Side-chain preferences of a nanobody against an archaeal DUF5611 protein

The target is a DUF5611 domain-containing protein from Archaea, possibly represented here by a single domain. Its binding site is largely helical, with contributions from strands and loops, and the binder is a nanobody (VHH) of 118 residues. Nothing here is measured in a laboratory: the structures are predicted, and each effect is judged from a computed rating of the interface.

Target sequence: MDYDIKKGHFENVDGDGLKNIVNEAFGNAKNEGDLIVASFGALEKLETKVQSKSVLFVSTKMRTDVSPEVGAETIKRYNQFLEKATGMNSKERGKRMQKKAKDGKL

Starting nanobody: QWQLVESGGGLVQAGGSLRLSCTASGFTFSIDIMGWYRQTAGNEREWVAFINNDGLTVYADSVKGRFTISRDNAKNTVYLQMNSLKPEDTAVYYCAAGDNDSITRVHWGQGTPVTVSS

Predicted structure:
């Protein structure tokens, strides 16, 4: 999935920035080719890279052998990662998606 | 005054399918996590699935591969597609919604009963 990076926030993910953000959220960021990968809780694998100055690529693989508490914590950390990487919190991203859907642009 | 309104429950034969819906309205904040729980008589509510605003999903192991949670952001609606239903899936199904920090401060719907007959 591609996420928009808010204007003025590319510097947060440039260079080693994205890897540092992933590591802060999940604790085990590493390079695999041009991707940064991590795992945590229900995230069996997260893969991400800066696609452009305005676009973040994120791919996820989820596991099912977790408690609801682990599932909720995983979602919370995923939200923290995206907020720092894109400059938008979950509420702002949700409103953007709802507006796109209502306007027929999804 | 917020609402969570579930629908789509009913009676179905084993091996059949049902699609549950839950529409959220009237909340003063953006709901981040929505999900489903179920409850059989005499038991605690059992978690089924979560989904967030970005479409990230988490499933309980008991429903893996049979149930799919999805979300329609335009309608503020969450769905539960239940395939290959078993008598053990008989329960009252509850929609749940939480704010951006946790599903643990859960707002509950009224429940929609599902009966799977053998």
């Amino acid at each position: 999935m591609d996420y928009d990076i808010k204007k003025g926030h590319f510097e947060n993910v440039d260079g080693d920035g994205l890897k540092n953000i992933v590591n802060e959220a999940f604790g085990n960021a590493k390079n695999e080719g041009d991707l940064i990968v991590a795992s945590f809780g229900a995230l069996e694998k997260l893969e991400t890279k800066v696609q452009s100055k305005s676009v973040l690529f994120v791919s996820t693989k989820m596991r099912t052998d977790v408690s609801p508490e682990v599932g909720a914590e995983t979602i919370k950390r995923y939200n923290q990662f995206l907020e720092k990487a894109t400059g938008m919190n979950s509420k702002e991203r949700g409103k953007r998606m709802q507006k796109k859907a209502k306007d027929g642009k999804l | 005054q917020w609402q969570l309104v579930e629908s789509g429950g009913g009676l179905v034969q084993a091996g059949g399918s049902l699609r549950l819906s839950c529409t959220a309205s009237g909340f003063t904040f953006s709901i981040d996590i929505m999900g489903w729980y179920r409850q059989t008589a005499g038991n605690e509510r059992e978690w089924v699935a979560f989904i967030n605003n970005d479409g990230l999903t988490v499933y309980a192991d008991s429903v893996k591969g049979r149930f799919t949670i999805s979300r329609d952001n335009a309608k503020n609606t969450v769905y539960l597609q239940m395939n290959s239903l078993k008598p053990e899936d008989t329960a009252v199904y509850y929609c749940a919604a939480g704010d951006n920090d946790s599903i643990t401060r859960v707002h509950w719907g009224q429940g929609t009963p599902v009966t799977v007959s053998s």

Residues are numbered sequentially along each chain, without an antibody scheme. At the start, the binder's Ile33, Asn52 and Val58 gather around target Ile75, while its Asp54 forms a salt bridge with target Arg93. Every swap is made in the binder, and each mutant is built from and compared with the incumbent, the best design so far.

1. V58L alters a CDR2 valine resting on target Ala42 and Ile75, and D101Y replaces a CDR3 aspartate that grazes target Lys76. The mutant ranks lower than the starting design. Leu58 keeps target Ile75 but trades Ala42 for Met62 and Gly71, while Tyr101 finds no lasting partner. Leucine may be too long for this spot, although either swap could be responsible.

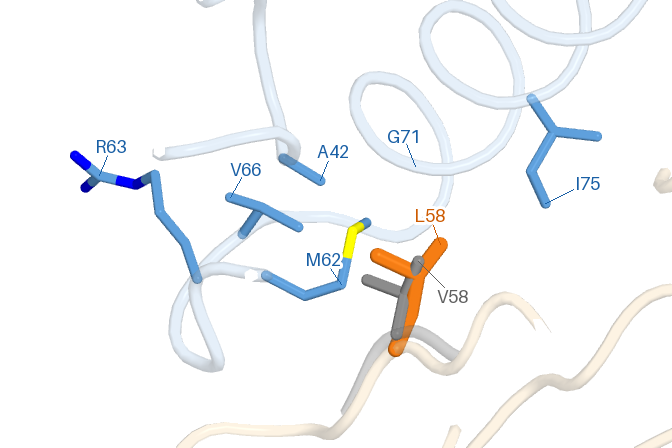
V58L, with the old side chain in gray, the new one in orange and target residues, including Ala42, Met62, Gly71 and Ile75, in blue. The close-ups each come from a single predicted structure, whose polar contacts are dashed; the text follows the consensus of the predictions, so the two can differ.

2. G98M adds a side chain at a CDR3 position with no stable target contact. Predicted binding is stronger, and the mutant becomes the incumbent. Met98 makes no steady contact either, but binder Asn53 gains a hydrogen bond to target Ser90. The benefit may be indirect, since replacing glycine restricts the shapes a loop can adopt.

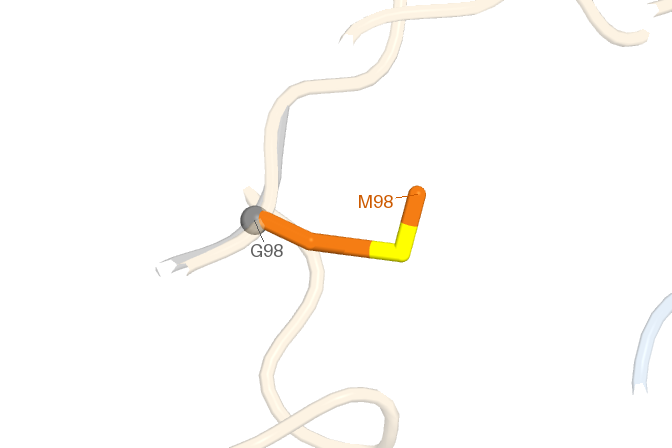
G98M, with no target residue near enough to be drawn.

3. D32R reverses the charge of a CDR1 aspartate hydrogen-bonded to target Asn79 and Ser90, while N100P replaces a CDR3 asparagine that has no regular partner on the target. This mutant ranks far lower. No reliable pose emerges, so its contacts cannot be read. Arginine might be repelled by target Lys91, or proline might distort CDR3.

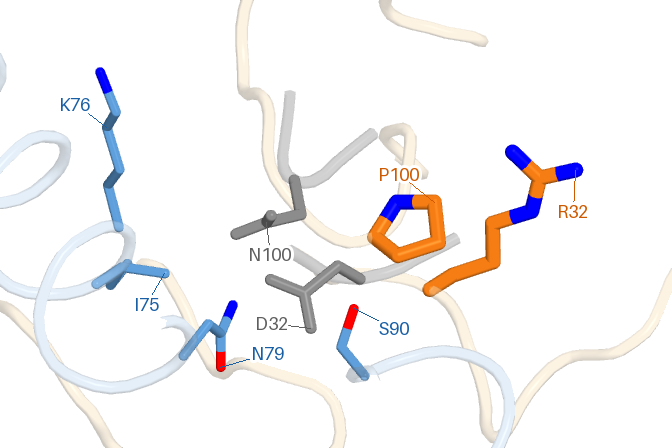
D32R and N100P, shown with target Ile75, Lys76, Asn79 and Ser90.

4. D32Y replaces the same hydrogen-bonding aspartate, and I33K changes its neighbour, which lies against target Ile75. The pair is expected to reduce affinity greatly. Tyr32 holds no consistent contact, Lys33 still reaches target Ile75, and binder Asn53 loses its bond to target Ser90. New packing by binder Ser30, Ile31 and Tyr59 apparently cannot offset the lost polar bonds, the charge beside a hydrophobic residue, or both.

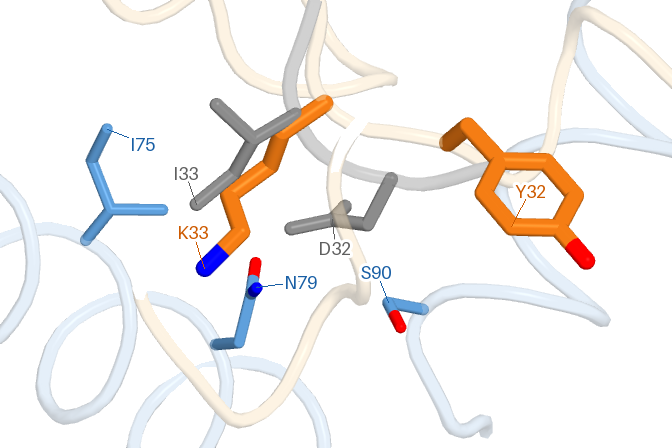
D32Y and I33K beside target Ile75, Asn79 and Ser90.

5. S102D introduces a negative charge in place of a CDR3 serine that makes no sustained contact. The mutant is superior by the score and is carried forward. Asp102 also lacks a steady partner; elsewhere, binder Asn53 settles against target Ser90, and binder Asn73 loses a backbone hydrogen bond with target Gln98. These contacts do not clearly explain the gain, though longer-range attraction to the site's lysines is plausible.

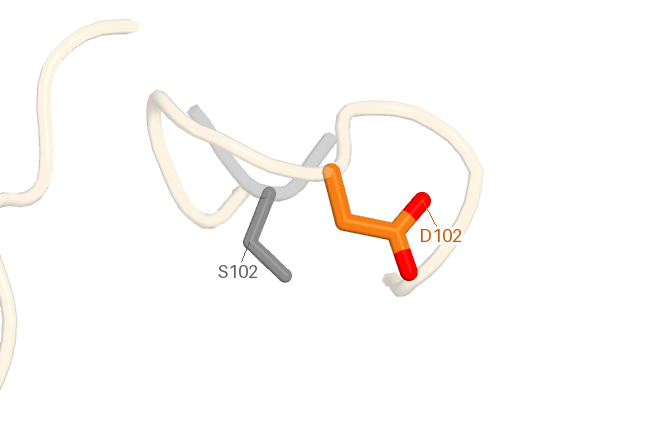
S102D, with no target residue within drawing distance.

6. S30Y enlarges a CDR1 serine that only brushes target Lys91, and V106I changes a CDR3 valine without persistent target contact. Together they are expected to enhance affinity, and both enter the incumbent. Tyr30 lies along target Lys91, Gly94, Lys95 and Gln98, hydrogen-bonding to the last, whereas Ile106 remains unengaged. Binder Asp32 gains a salt bridge to target Lys91, and binder Asn53 a bond to the backbone of target Ser90. A helical glycine leaves room for a ring, making tyrosine the likelier contributor, but the swaps are not tested separately.

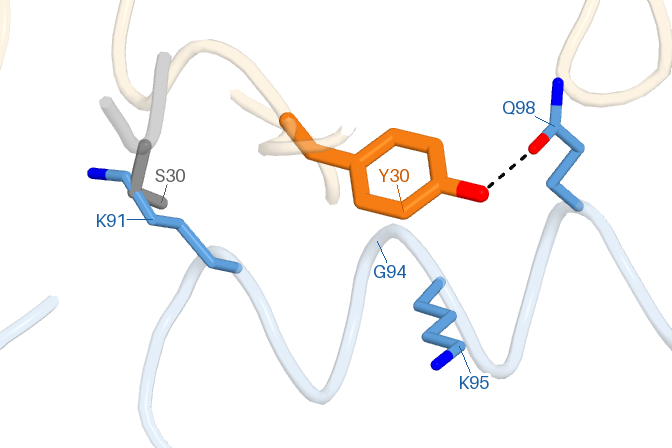
S30Y against target Lys91, Gly94, Lys95 and Gln98, with the old binder laid onto the new pose.

7. D32E lengthens the aspartate that now hydrogen-bonds to target Ser90 and pairs with target Lys91. Predicted binding is weaker. Glu32 merely touches that serine, with neither the hydrogen bond nor the salt bridge, and binder Asn100 loses its bond to the backbone of target Lys76. Since the charge is unchanged, the position appears to depend on aspartate's short reach.

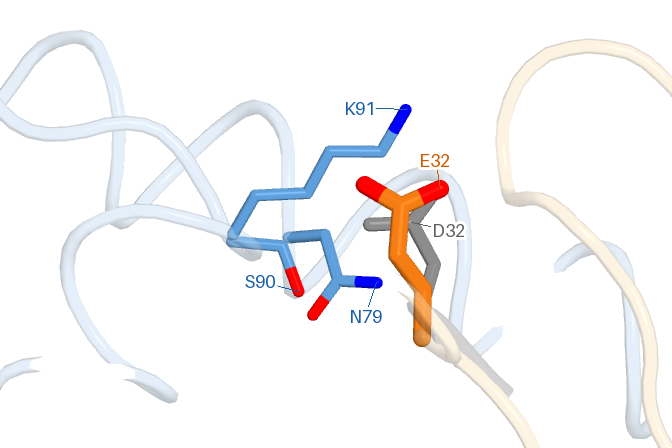
D32E near target Asn79, Ser90 and Lys91.

8. N53Q extends a CDR2 asparagine that bonds to target Ser90 and touches Gly94; I103R replaces a CDR3 isoleucine nestled against target Ala72, Glu73 and Lys76. By the score, the mutant is far inferior. Gln53 retains only target Gly94, and Arg103 forms a salt bridge with target Glu73 but leaves Lys76. The new ion pair seems a poor exchange for the lost bonds and packing, although the cost cannot be divided between the swaps.

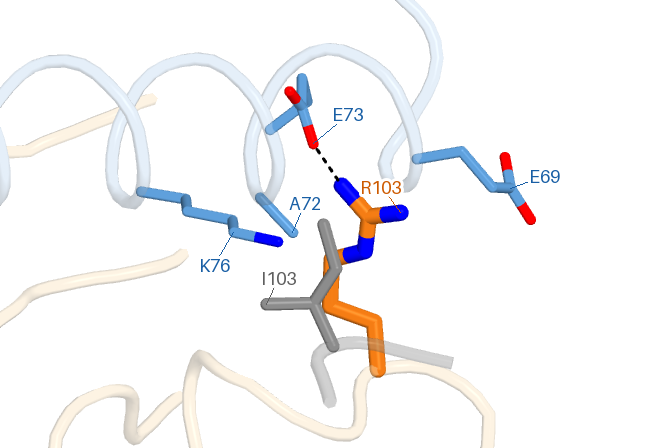
I103R among target Glu69, Ala72, Glu73 and Lys76.

9. N100S shortens a CDR3 asparagine that, in the present incumbent, packs against target Lys76 and Asn79, hydrogen-bonding to the backbone of the former and to the latter. The mutant ranks lower. Ser100 still touches target Lys76 and bonds to Asn79, but the backbone bond disappears, as does the salt bridge from binder Asp32 to target Lys91. Serine is probably too short to span the same partners.

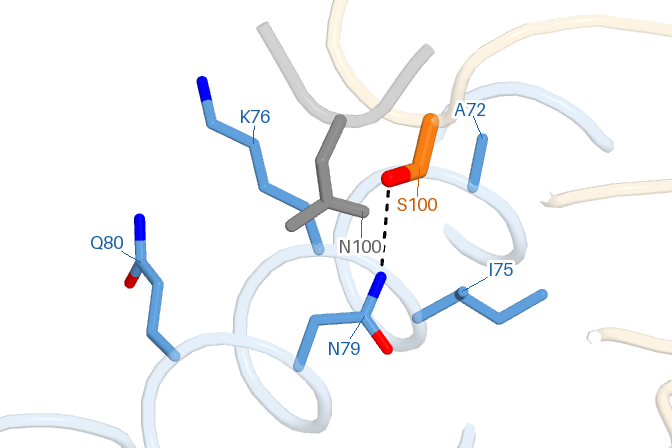
N100S facing target Ile75, Lys76, Asn79 and Gln80.

10. Y30S removes the ring lying along the target helix from Lys91 to Gln98, and N53V removes the amide bonded to target Ser90. This combination is expected to reduce affinity. Ser30 reaches only target Lys91, while Val53 meets target Ser90 and Gly94 without hydrogen bonding. Either loss could account for the result, so the tyrosine's own contribution remains unresolved.

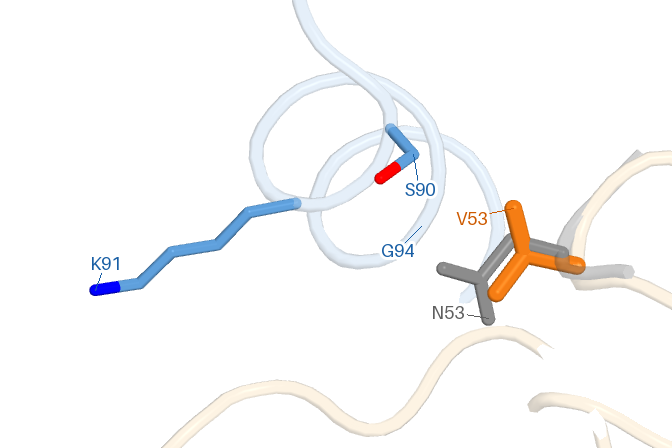
N53V next to target Ser90, Lys91 and Gly94.

11. D54G deletes a CDR2 side chain that leans on target Tyr3 and forms a salt bridge with target Arg93. Predicted binding is much weaker. The nanobody can no longer be placed with confidence. The charge pair may be an anchor, although glycine could also loosen the loop.

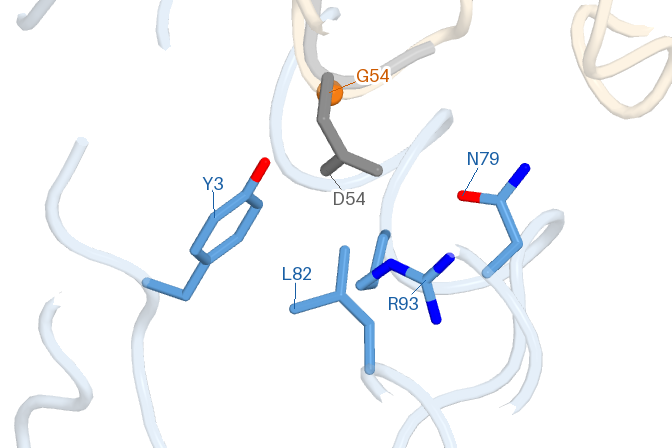
D54G, shown with target Tyr3, Asn79, Leu82 and Arg93.

12. F29Y adds a hydroxyl to a CDR1 phenylalanine with no steady hold on the target, and Y59F removes one from a CDR2 tyrosine that skims target Thr64. The mutant ranks far lower. Neither position changes its contacts, yet binder Asp32 loses its salt bridge and binder Phe50 parts from target Gly71 and Ile75. Direct contacts offer no explanation; position 29 commonly points into the nanobody core, where a hydroxyl might disturb CDR1.

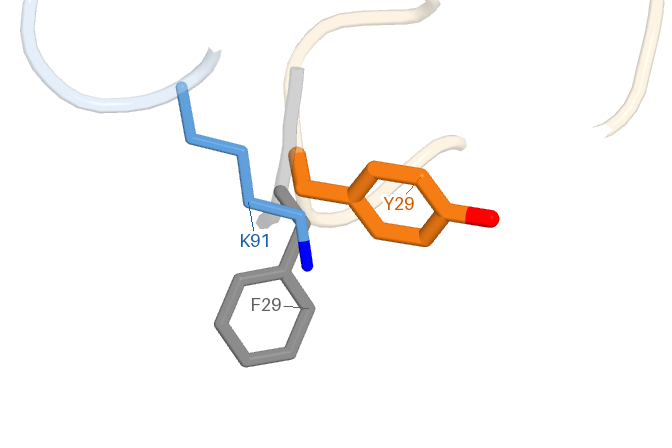
F29Y, with target Lys91 drawn.

13. I103N puts a polar amide in place of the isoleucine contacting target Ala72, Glu73 and Lys76. A large reduction in affinity is expected. Of these target residues, Asn103 keeps only Ala72. Isoleucine probably suits the patch because it covers both the alanine and the hydrocarbon stems of the charged residues, a reading consistent with the arginine in mutant 8.

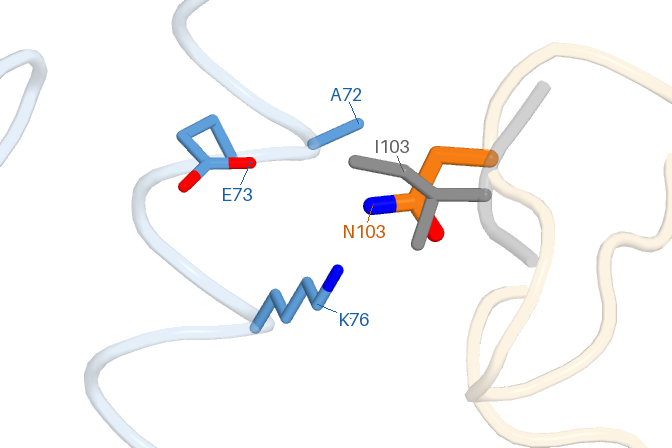
I103N opposite target Ala72, Glu73 and Lys76.

14. N100A strips away the amide that bonds to target Asn79 and the backbone of Lys76. The result is inferior by the score. Ala100 has no enduring target contact, and binder Asn53 loses its bond to the backbone of target Ser90. As with serine, a smaller residue seems unable to tie CDR3 as fully to the helix.

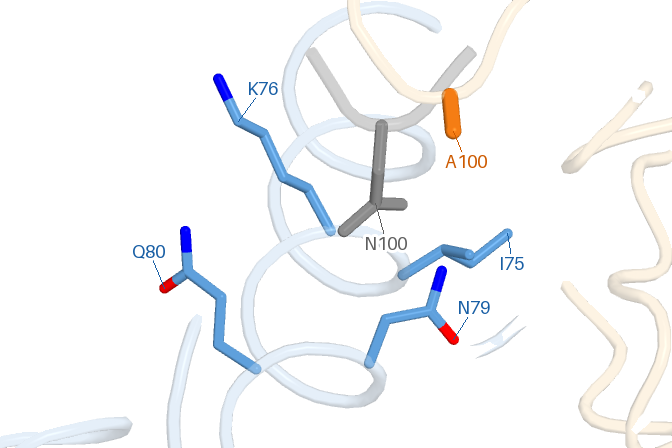
N100A alongside target Ile75, Lys76, Asn79 and Gln80.

15. N52L replaces a CDR2 asparagine that sits on target Ile75 and hydrogen-bonds to target Asn79. Predicted binding is far weaker, and the modelled pose is too uncertain to interpret. Leucine resembles asparagine in shape but its side chain cannot hydrogen-bond, so it may leave the target's amide enclosed and unsatisfied.

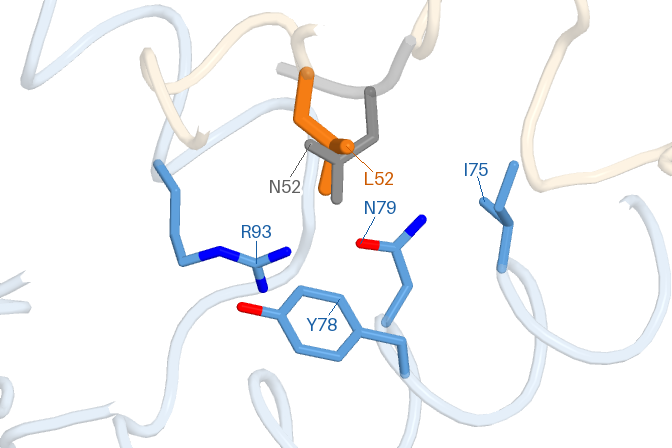
N52L amid target Ile75, Tyr78, Asn79 and Arg93.

16. V58Y places an aromatic ring where valine meets target Ala42 and Ile75. The mutant ranks much lower than the incumbent. Tyr58 keeps target Ile75 but leaves Ala42 for Pro68 and Gly71, and bonds to the backbone of Ala72. Binder Trp47 loses target Val66, and binder Asp32 its bonds to target Ser90 and Lys91. The bulk probably shifts the whole binder, which agrees with the leucine of mutant 1 in suggesting limited room.

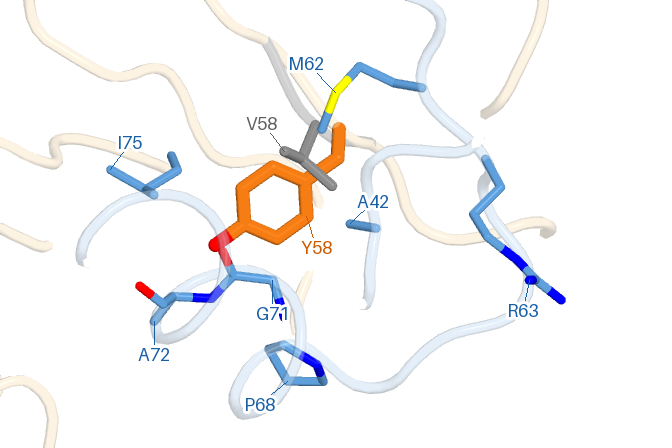
V58Y surrounded by target Ala42, Pro68, Gly71, Ala72 and Ile75.

The best design overall is mutant 6, which carries S30Y, G98M, S102D and V106I. It ranks far higher than the start, and its interface is predicted with confidence.

Final nanobody: QWQLVESGGGLVQAGGSLRLSCTASGFTFYIDIMGWYRQTAGNEREWVAFINNDGLTVYADSVKGRFTISRDNAKNTVYLQMNSLKPEDTAVYYCAAMDNDDITRIHWGQGTPVTVSS

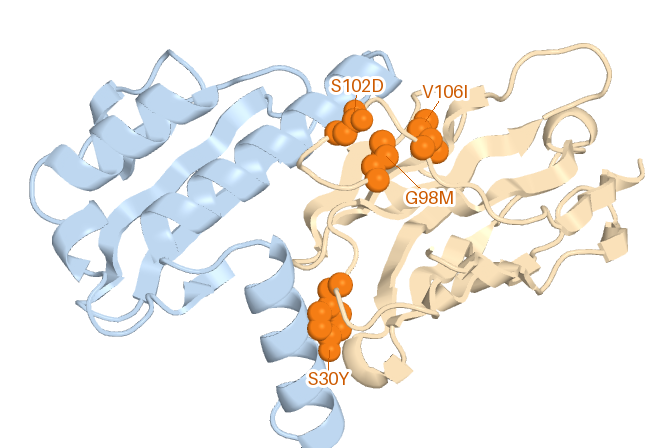
The whole final complex, with the target in pale blue, the binder in pale orange and side chains that differ from the start as orange spheres.

The predictions favor a binder that combines short polar side chains with compact hydrophobic packing. The clearest polar preferences, each supported by a single swap, are Asp32 for target Ser90 and Lys91, Asn52 for target Asn79, Asp54 for target Arg93, and Asn100 for target Lys76 and Asn79. The Asp32 salt bridge also vanishes in many lower-ranked mutants altered elsewhere, suggesting that it is sensitive to the overall fit. For packing, the preferred residues are a small Val58 at target Ala42 and Ile75 and an aliphatic Ile103 across target Ala72, Glu73 and Lys76. Binder Trp47, Phe50 and Leu56 extend this surface but are not varied.

Paired swaps give more tentative support to an aromatic binder Tyr30 over target Gly94 and to binder Asn53 at target Ser90. In CDR3, the predictions also favor Met98, which touches target Ala72 in the final model, and Asp102, both perhaps acting indirectly. They weigh against resizing or removing the polar anchors, adding bulk at binder position 58 and making position 103 polar, even when the replacement gains a hydrogen bond or salt bridge of its own.